# Nanobody substitutions against a DUF7213 domain-containing protein

Target, a DUF7213 domain-containing protein: MDTELKAAFNRLEDVVNEIHRLCADSDEPTSIPTDYVLVVGAQLIDDDGDRVGGVSYFPKGGSQPPYITAGLLEVARAMLARQAADD

Starting nanobody, numbered sequentially along the chain: QVQLQESGGGLVQPGGSLRLSCTASESLLSLSAIGWYRQISGKERELVARIKILENRIDYSDSVKGRFTITRDNTKNTVYLQMNSLKRGDTAVYYCNAIEAVFLKFTRIWGQGTQVTVSS

Computed backbone of the complex, before any changes:
Amino acid sequence: MDTELKAAFNRLEDVVNEIHRLCADSDEPTSIPTDYVLVVGAQLIDDDGDRVGGVSYFPKGGSQPPYITAGLLEVARAMLARQAADD
Amino acid sequence: QVQLQESGGGLVQPGGSLRLSCTASESLLSLSAIGWYRQISGKERELVARIKILENRIDYSDSVKGRFTITRDNTKNTVYLQMNSLKRGDTAVYYCNAIEAVFLKFTRIWGQGTQVTVSS
Repeated sequence: MDTELKAAFNRLEDVVNEIHRLCADSDEPTSIPTDYVLVVGAQLIDDDGDRVGGVSYFPKGGSQPPYITAGLLEVARAMLARQAADD
Repeated sequence: QVQLQESGGGLVQPGGSLRLSCTASESLLSLSAIGWYRQISGKERELVARIKILENRIDYSDSVKGRFTITRDNTKNTVYLQMNSLKRGDTAVYYCNAIEAVFLKFTRIWGQGTQVTVSS
């Protein structure tokens, strides 16, 4: 992994920690973010001007063990499905 | 990088039918798009039919609408092109094509092609 990409992953971790801090109870933080994955949707505009959507993911540090990333995604999907059903 | 294997090409009479298959080495759900292009002799490669995975939409070229149907079987990682009411103008090499997005880099992957010849 090149140096610039590694630096970008480090900045992502700083942002994850900041979001956690801002969402936590200001009196006493009781949890620590340990694992995360960034999921990004994007669109390709091909040579014909047609749009094709794609999804990529970026596990913590680029090297987070895949079973941890898969577990995060499985639980997150289940949480989202429950939320959609309540609507 | 995903690998694609086509099959099902051949010789068929005008008005006949043929079914092409394309099997991907990875889950179809991990792709951005998968479908079929064709190259008619002396012409540029053109879209025939494509499934956009994220959008869950299918695009057909105007020249094949109503005659060709693309379908997929996610359990077999395979897409099919059912070609009905074939015309001599449908004679071409048909290519399976996929689009992958890995770290937001979109890459087109092509199969080896399979010949479809419509002739009496």

All structures and binding effects here come from computation, not from experiment.

## Round 1: F106I

F106I, in the nanobody's CDR3, gives a predicted loss of binding. The phenylalanine lies across target A42, Q43, L44 and G54, and with isoleucine the complex can no longer be placed reliably. Glycine and alanine leave a strand's surface exposed, and a flat ring probably covers it better than a short, branched side chain. The starting design remains the parent.

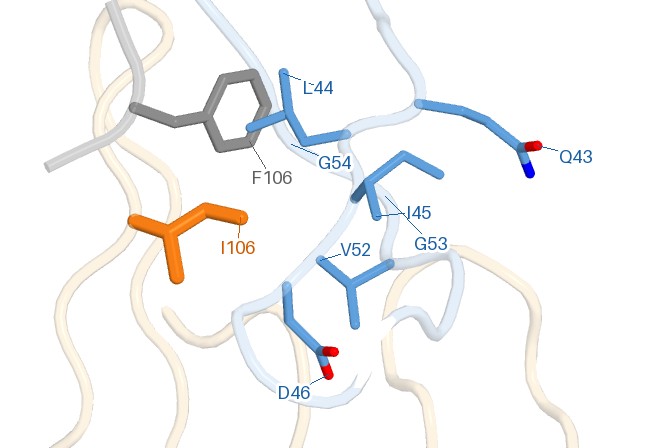
F106I near target Q43, L44 and G54, with the old side chain gray, the new one orange and target residues blue. Only one of the repeated predictions is pictured each time, with dashes for its possible hydrogen bonds; the text follows the consensus of the predictions, so the two can differ.

## Round 2: L54S

With L54S in CDR2, computed binding goes down sharply. The leucine rests against target G53 and V55, while the serine variant has no dependable docked position. Serine is small and polar, so it likely leaves this nonpolar stretch of strand uncovered. L54 stays.

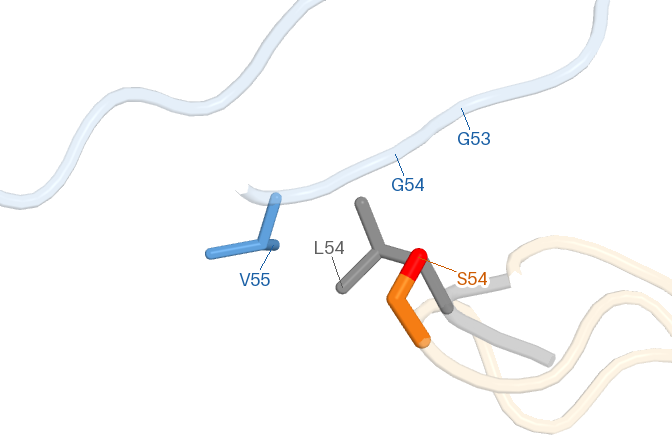
L54S beside target G53, G54 and V55.

## Round 3: F103Q

F103Q in CDR3 improves predicted binding. The phenylalanine's only partner is target F58. Glutamine keeps that contact and adds a hydrogen bond from its backbone to target S56, while nanobody A101 settles against target G54. Since the new bond comes from the main chain, the benefit may lie in how the loop sits. This variant becomes the parent.

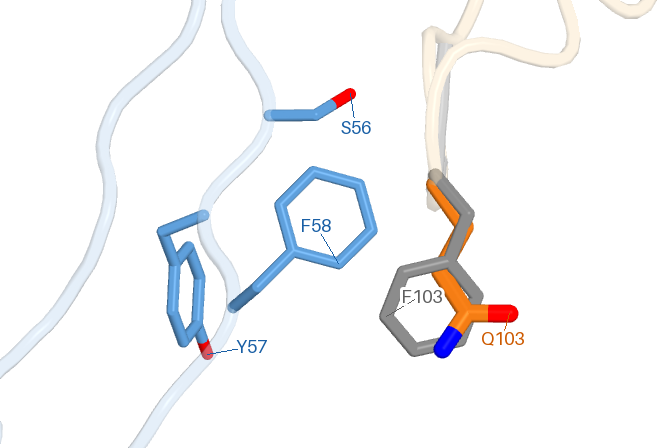
F103Q alongside target S56, Y57 and F58.

## Round 4: E55P

The CDR2 substitution E55P makes the nanobody less likely to bind, by the model. The glutamate hydrogen-bonds to the backbone of target G53, whereas proline makes no lasting contact.

Nanobody S32 and L54 pick up hydrogen bonds to G53, and nanobody R108 pairs with target D48. However, L54 leaves target V55 and nanobody A101 leaves target G54. Proline's rigid ring may reshape the loop at the expense of this packing. The parent is unchanged.

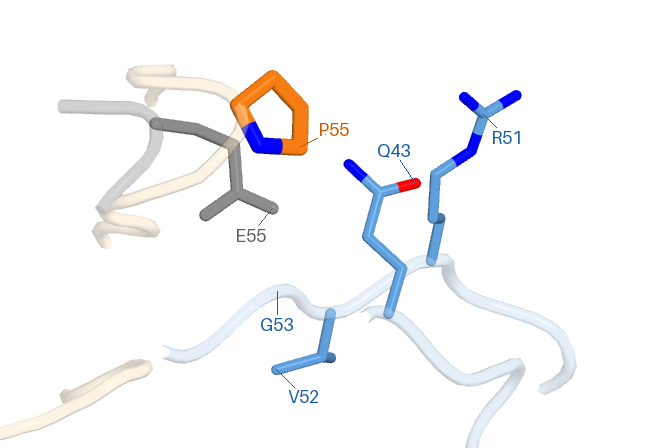
E55P near target R51, V52 and G53.

## Round 5: S32Q

A large predicted loss follows S32Q in CDR1. The serine only grazes target V52, G53 and G54, yet glutamine leaves the binding mode uncertain. A light contact need not mean spare room: the serine may fit a gap too tight for a longer side chain. S32 is retained.

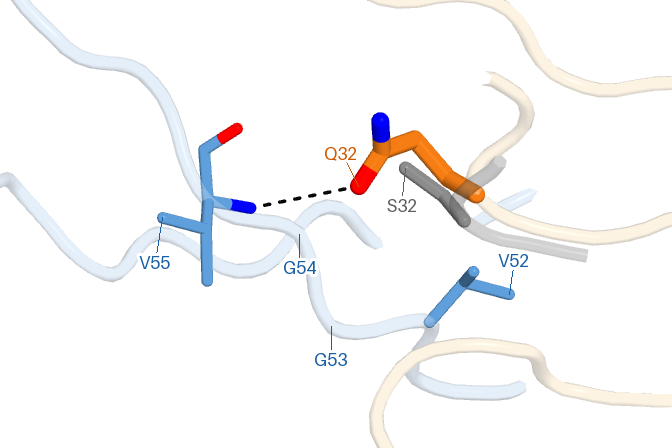
S32Q facing target V52, G53 and G54.

## Round 6: K52D and R108K

Combining K52D in CDR2 with R108K in CDR3 reduces predicted binding. The lysine at 52 forms a salt bridge with target D50 and a hydrogen bond to the backbone of target R51. Aspartate gives up both and bonds to the backbone of target G53, while nanobody E55 loses its own bond there.

At 108, arginine only brushes target D46 in this parent, and lysine stays similarly loose near D46, D47 and D48. Reversing a charge beside an acidic patch seems the likelier cause, though the pair does not prove it. Neither substitution is kept.

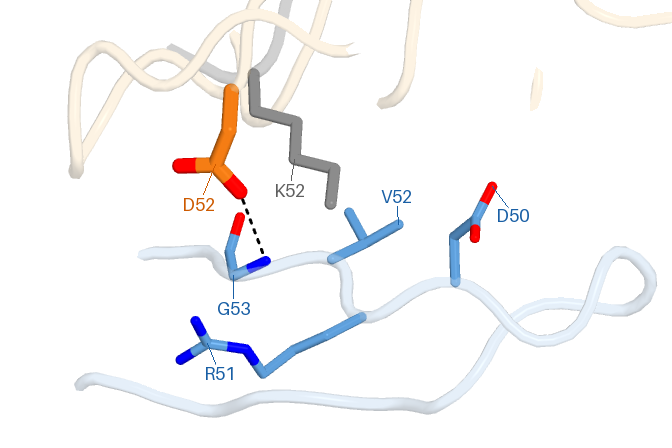
K52D among target D50, R51, V52 and G53.

## Round 7: S32H and F106I

Computed binding falls steeply when S32H joins F106I. No reliable complex emerges to replace the serine's light contact with target V52 to G54, or the ring's cover of target A42 to L44 and G54. F106I is already unfavorable alone in the starting design, and histidine may add the crowding suspected for glutamine at 32. Both are dropped.

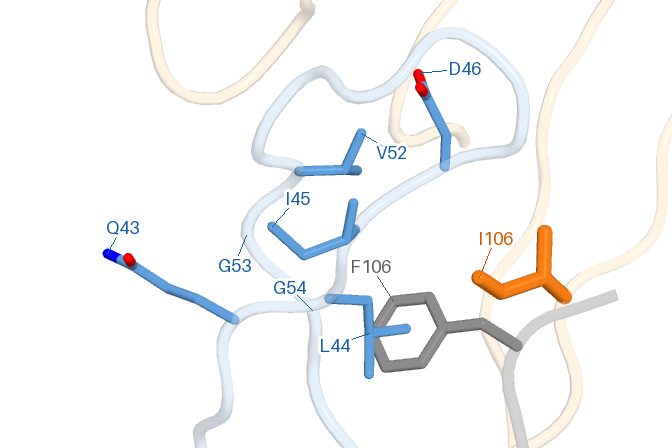
F106I near target Q43, L44, V52 and G54.

## Round 8: A101Q and Q103F

With A101Q and the reversion Q103F, both in CDR3, the nanobody is far less likely to bind, by the model. In the parent, A101 touches target G54, Q103 touches target F58, and both hydrogen-bond to target S56 through their backbones. The variant has no trustworthy docking.

The starting design docks with F103, which points to A101Q as the disruptive change. A polar amide may be hard to bury against this strand. The parent stands.

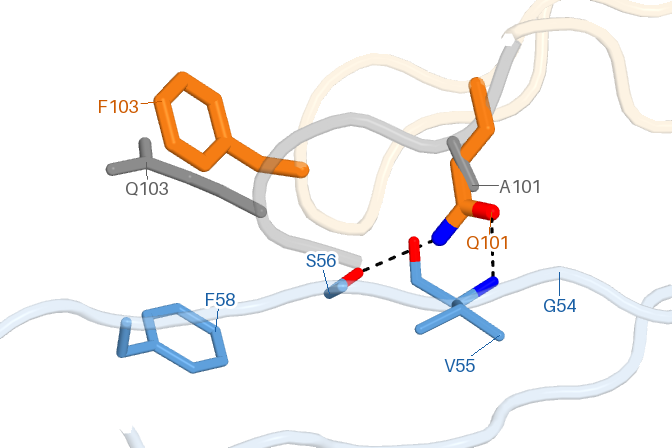
A101Q and Q103F along target G54, V55, S56 and F58.

## Round 9: L104E

L104E in CDR3 lowers computed binding. The leucine nestles among target V40, S56 and F58, with a backbone hydrogen bond to S56. Glutamate keeps that bond and adds another to S56, but gives up the packing. Other contacts shift too, including loss of the salt bridge from nanobody K52 to target D50. An extra hydrogen bond apparently cannot pay for placing a charge on a hydrophobic patch. L104 is kept.

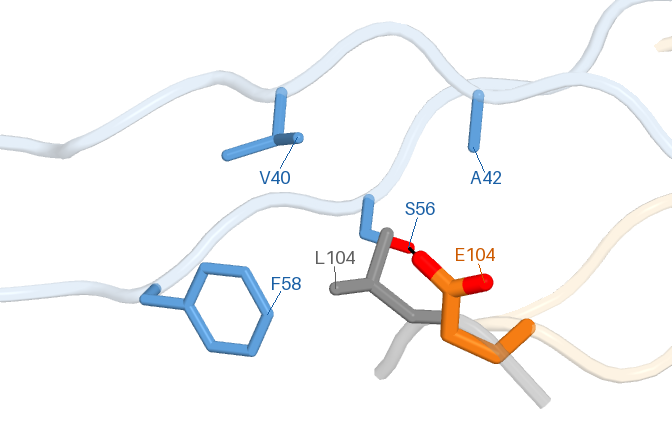
L104E over target V40, A42, S56 and F58.

## Round 10: R50G and I99S

R50G in CDR2 together with I99S in CDR3 produces a large predicted loss. The arginine bridges target D46 and D50, and the isoleucine leans on target L44 and V52. With both side chains cut back, the model cannot settle on a complex. Charge pairing and nonpolar contact are removed at once, so their shares cannot be separated. Neither change goes forward.

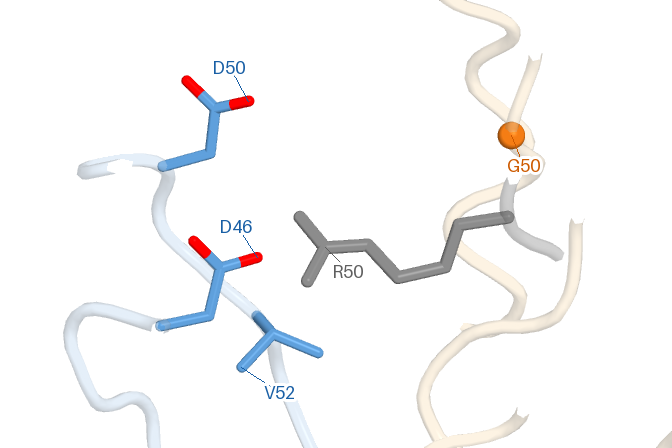
R50G near target D46, D50 and V52.

## Round 11: A33M and K52Y

Predicted binding is reduced by A33M in CDR1 paired with K52Y. Methionine, like the alanine it replaces, only skims target V52. Tyrosine hydrogen-bonds to target D46 and lies against V52, but forfeits the lysine's links to target D50 and R51.

Nanobody Y37 and R50 also reach target D48, while nanobody A101 slips off target G54. The new contacts may be poor compensation for the lysine, although a cost from methionine cannot be excluded. The parent stays.

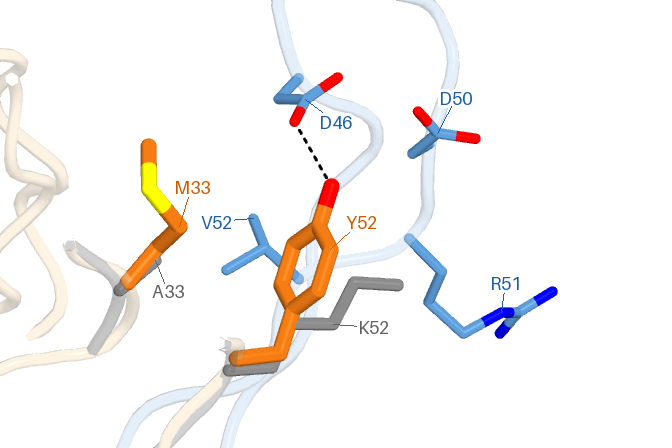
K52Y and A33M near target D46, D50, R51 and V52.

## Round 12: I99T and F106W

The CDR3 pair I99T and F106W brings a predicted gain. Threonine withdraws from target L44 and keeps only slight contact with V52. Tryptophan covers target A42, Q43, L44 and G54 as phenylalanine does, and extends to G53.

Nanobody L54 now meets target G54 as nanobody A101 leaves it, and nanobody R108 forms a salt bridge with target D48. The broader ring plausibly suits the flat glycine stretch, but neither substitution is tested alone. Both enter the new parent.

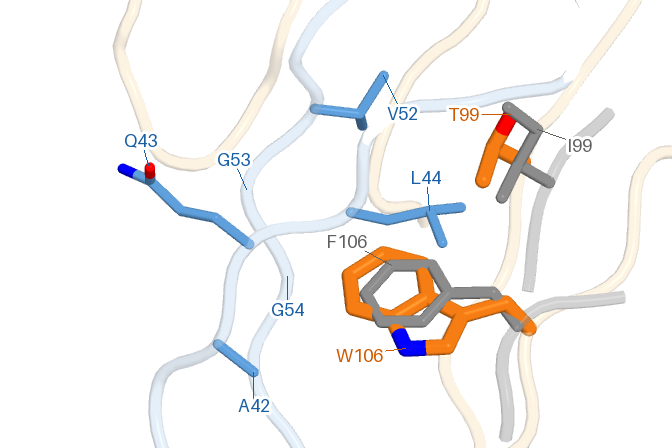
F106W and I99T against target A42, Q43, L44, V52, G53 and G54.

## Round 13: A101V and L104F

Computed binding goes up with A101V and L104F. Valine trades the alanine's backbone hydrogen bond to target S56 for contact with target G54. Phenylalanine preserves the leucine's contacts with target V40, S56 and F58, including the backbone bond, and also reaches A42. Nanobody Q103 shifts its hydrogen bond from S56 to the backbone of target Y57.

Together, the larger hydrophobic side chains appear to fill the face of the target's sheet more completely. The pair is carried forward as the parent.

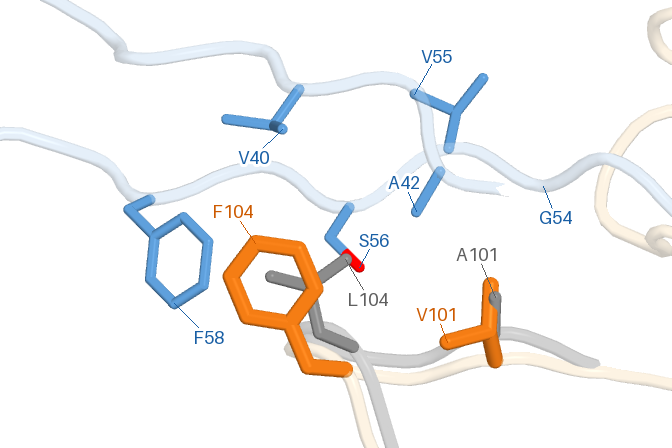
L104F and A101V over target V40, A42, G54, S56 and F58.

## Round 14: S32L and F104M

S32L with F104M greatly reduces predicted binding. The model no longer finds a convincing arrangement, so neither the serine's place near target V52 to G54 nor the ring's seat on target V40, A42, S56 and F58 has a clear counterpart.

Glutamine, histidine and leucine at 32 all accompany large predicted losses, which suggests that size matters more than polarity there. Flexible methionine may also fit less well than the ring. Both substitutions are discarded.

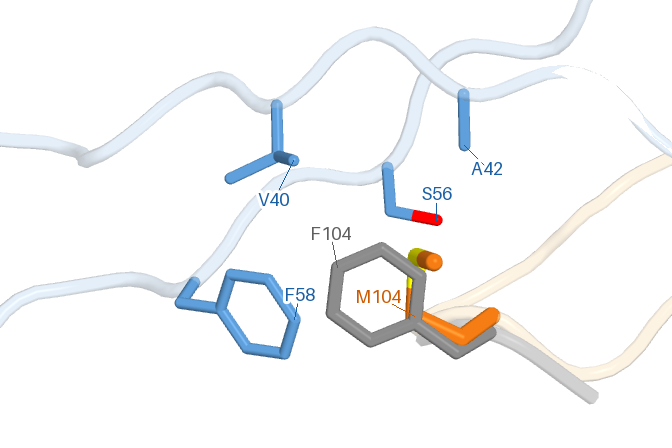
F104M above target V40, A42, S56 and F58.

## Round 15: R50K and R108G

The nanobody carrying R50K and R108G is less likely to bind, by the model. Lysine maintains the arginine's salt bridges to target D46 and D50 and adds one to D48. Glycine at 108 abandons the bridges to D46 and D48, leaving no steady contact.

Since position 50 still pairs with the acidic patch, removing the side chain at 108 is the more plausible cost, though it is not isolated. The parent keeps both arginines.

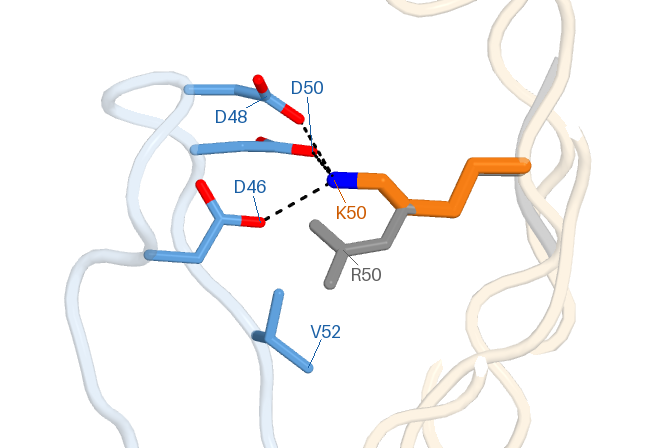
R50K near target D46, D48 and D50.

## Round 16: K52G and V102I

A predicted loss comes with K52G and the CDR3 substitution V102I. Glycine cannot replace the lysine's salt bridge to target D50 or its hydrogen bond to the backbone of R51. Isoleucine, like valine, hardly reaches target S56.

Nanobody Y37 and R45 make new contacts with the target's acidic residues, but these seem insufficient to offset the missing lysine. The parent is retained.

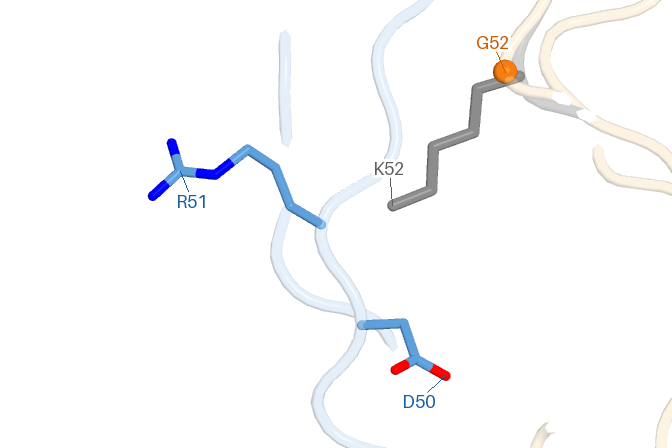
K52G beside target D50 and R51.

## Round 17: V101Y

With V101Y, computed binding goes down. Valine touches just target G54, whereas tyrosine spreads over A42, G54, V55 and S56. Its neighbors give way: nanobody F104 loses target A42, and nanobody Q103 loses target Y57 and F58, bonding to S56 instead. The ring seems to compete for space that the loop already uses well. V101 stays.

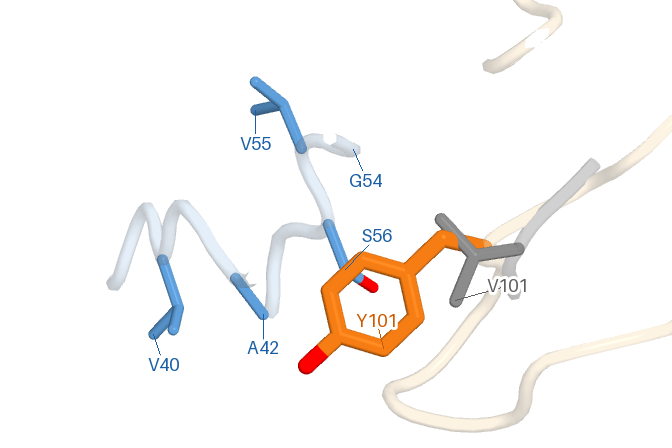
V101Y among target A42, G54, V55 and S56.

## Round 18: K52R and T99S

K52R and T99S together make binding much less likely, by the model. Arginine keeps the positive charge but only grazes target R51, reproducing neither the lysine's backbone bond there nor its salt bridge to target D50. Serine loses the threonine's faint contact with target V52.

Lysine's shape may matter as well as its charge, but these contacts do not fully explain the size of the drop. Neither substitution is adopted.

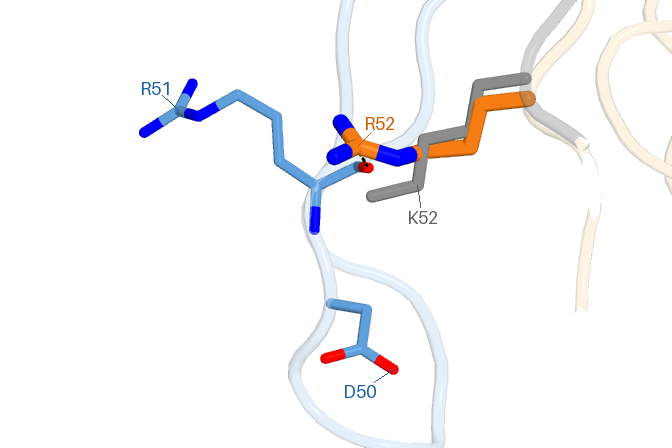
K52R next to target D50 and R51.

## Round 19: T99I and R108Y

Predicted binding is essentially unchanged by T99I with R108Y. Isoleucine regains its hold on target L44 and V52. Tyrosine exchanges the arginine's salt bridges to target D46 and D48 for contact with L44. Added nonpolar packing may roughly balance the lost charge pairing. The parent remains in place.

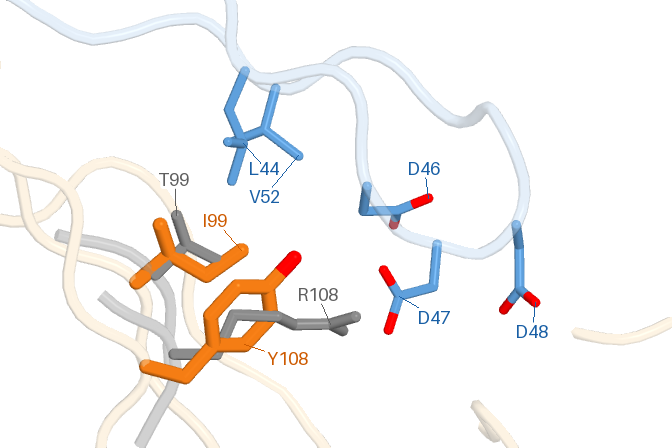
R108Y and T99I around target L44, D46, D48 and V52.

## Final design and target preferences

The best design is the round 13 parent, carrying I99T, A101V, F103Q, L104F and F106W, all in CDR3. Its predicted binding is far better than that of the start, and its interface is modelled with confidence.

Final sequence: QVQLQESGGGLVQPGGSLRLSCTASESLLSLSAIGWYRQISGKERELVARIKILENRIDYSDSVKGRFTITRDNTKNTVYLQMNSLKRGDTAVYYCNATEVVQFKWTRIWGQGTQVTVSS

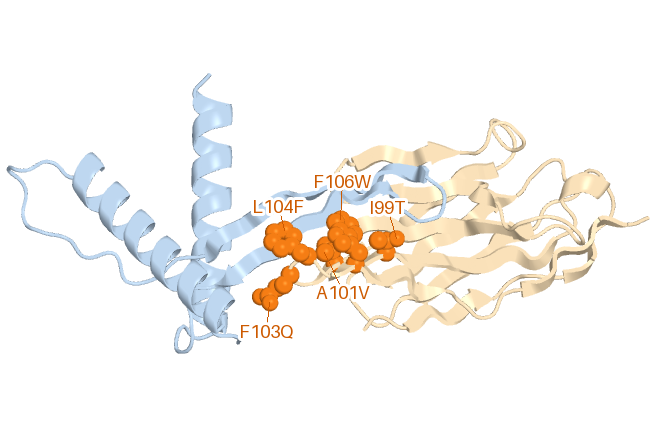
The final complex, with the target pale blue, the nanobody pale orange and side chains that differ from the start as orange spheres.

The predictions favor hydrophobic cover for the target's strands. Nanobody F104 lies over target V40, A42, S56 and F58, and nanobody W106 over target A42, L44, G53 and G54. Between these aromatic rings, a compact nonpolar residue such as valine suits position 101. Leucine at 54 covers target G53 to V55, while nanobody E55 and Q103 hydrogen-bond to the backbone of target G53 and Y57, respectively.

For target D46, D48 and D50, the predictions favor positive partners at nanobody positions 50, 52 and 108. Every variant lacking K52 fares worse, though each carries a second substitution. Position 108 appears more adaptable, accepting tyrosine alongside isoleucine at 99.

The model disfavors anything larger than serine at 32, serine at 54, proline at 55, glutamine or tyrosine at 101, a negative charge at 104 and isoleucine at 106. Added contacts seem to help mainly when the surrounding packing and salt bridges survive.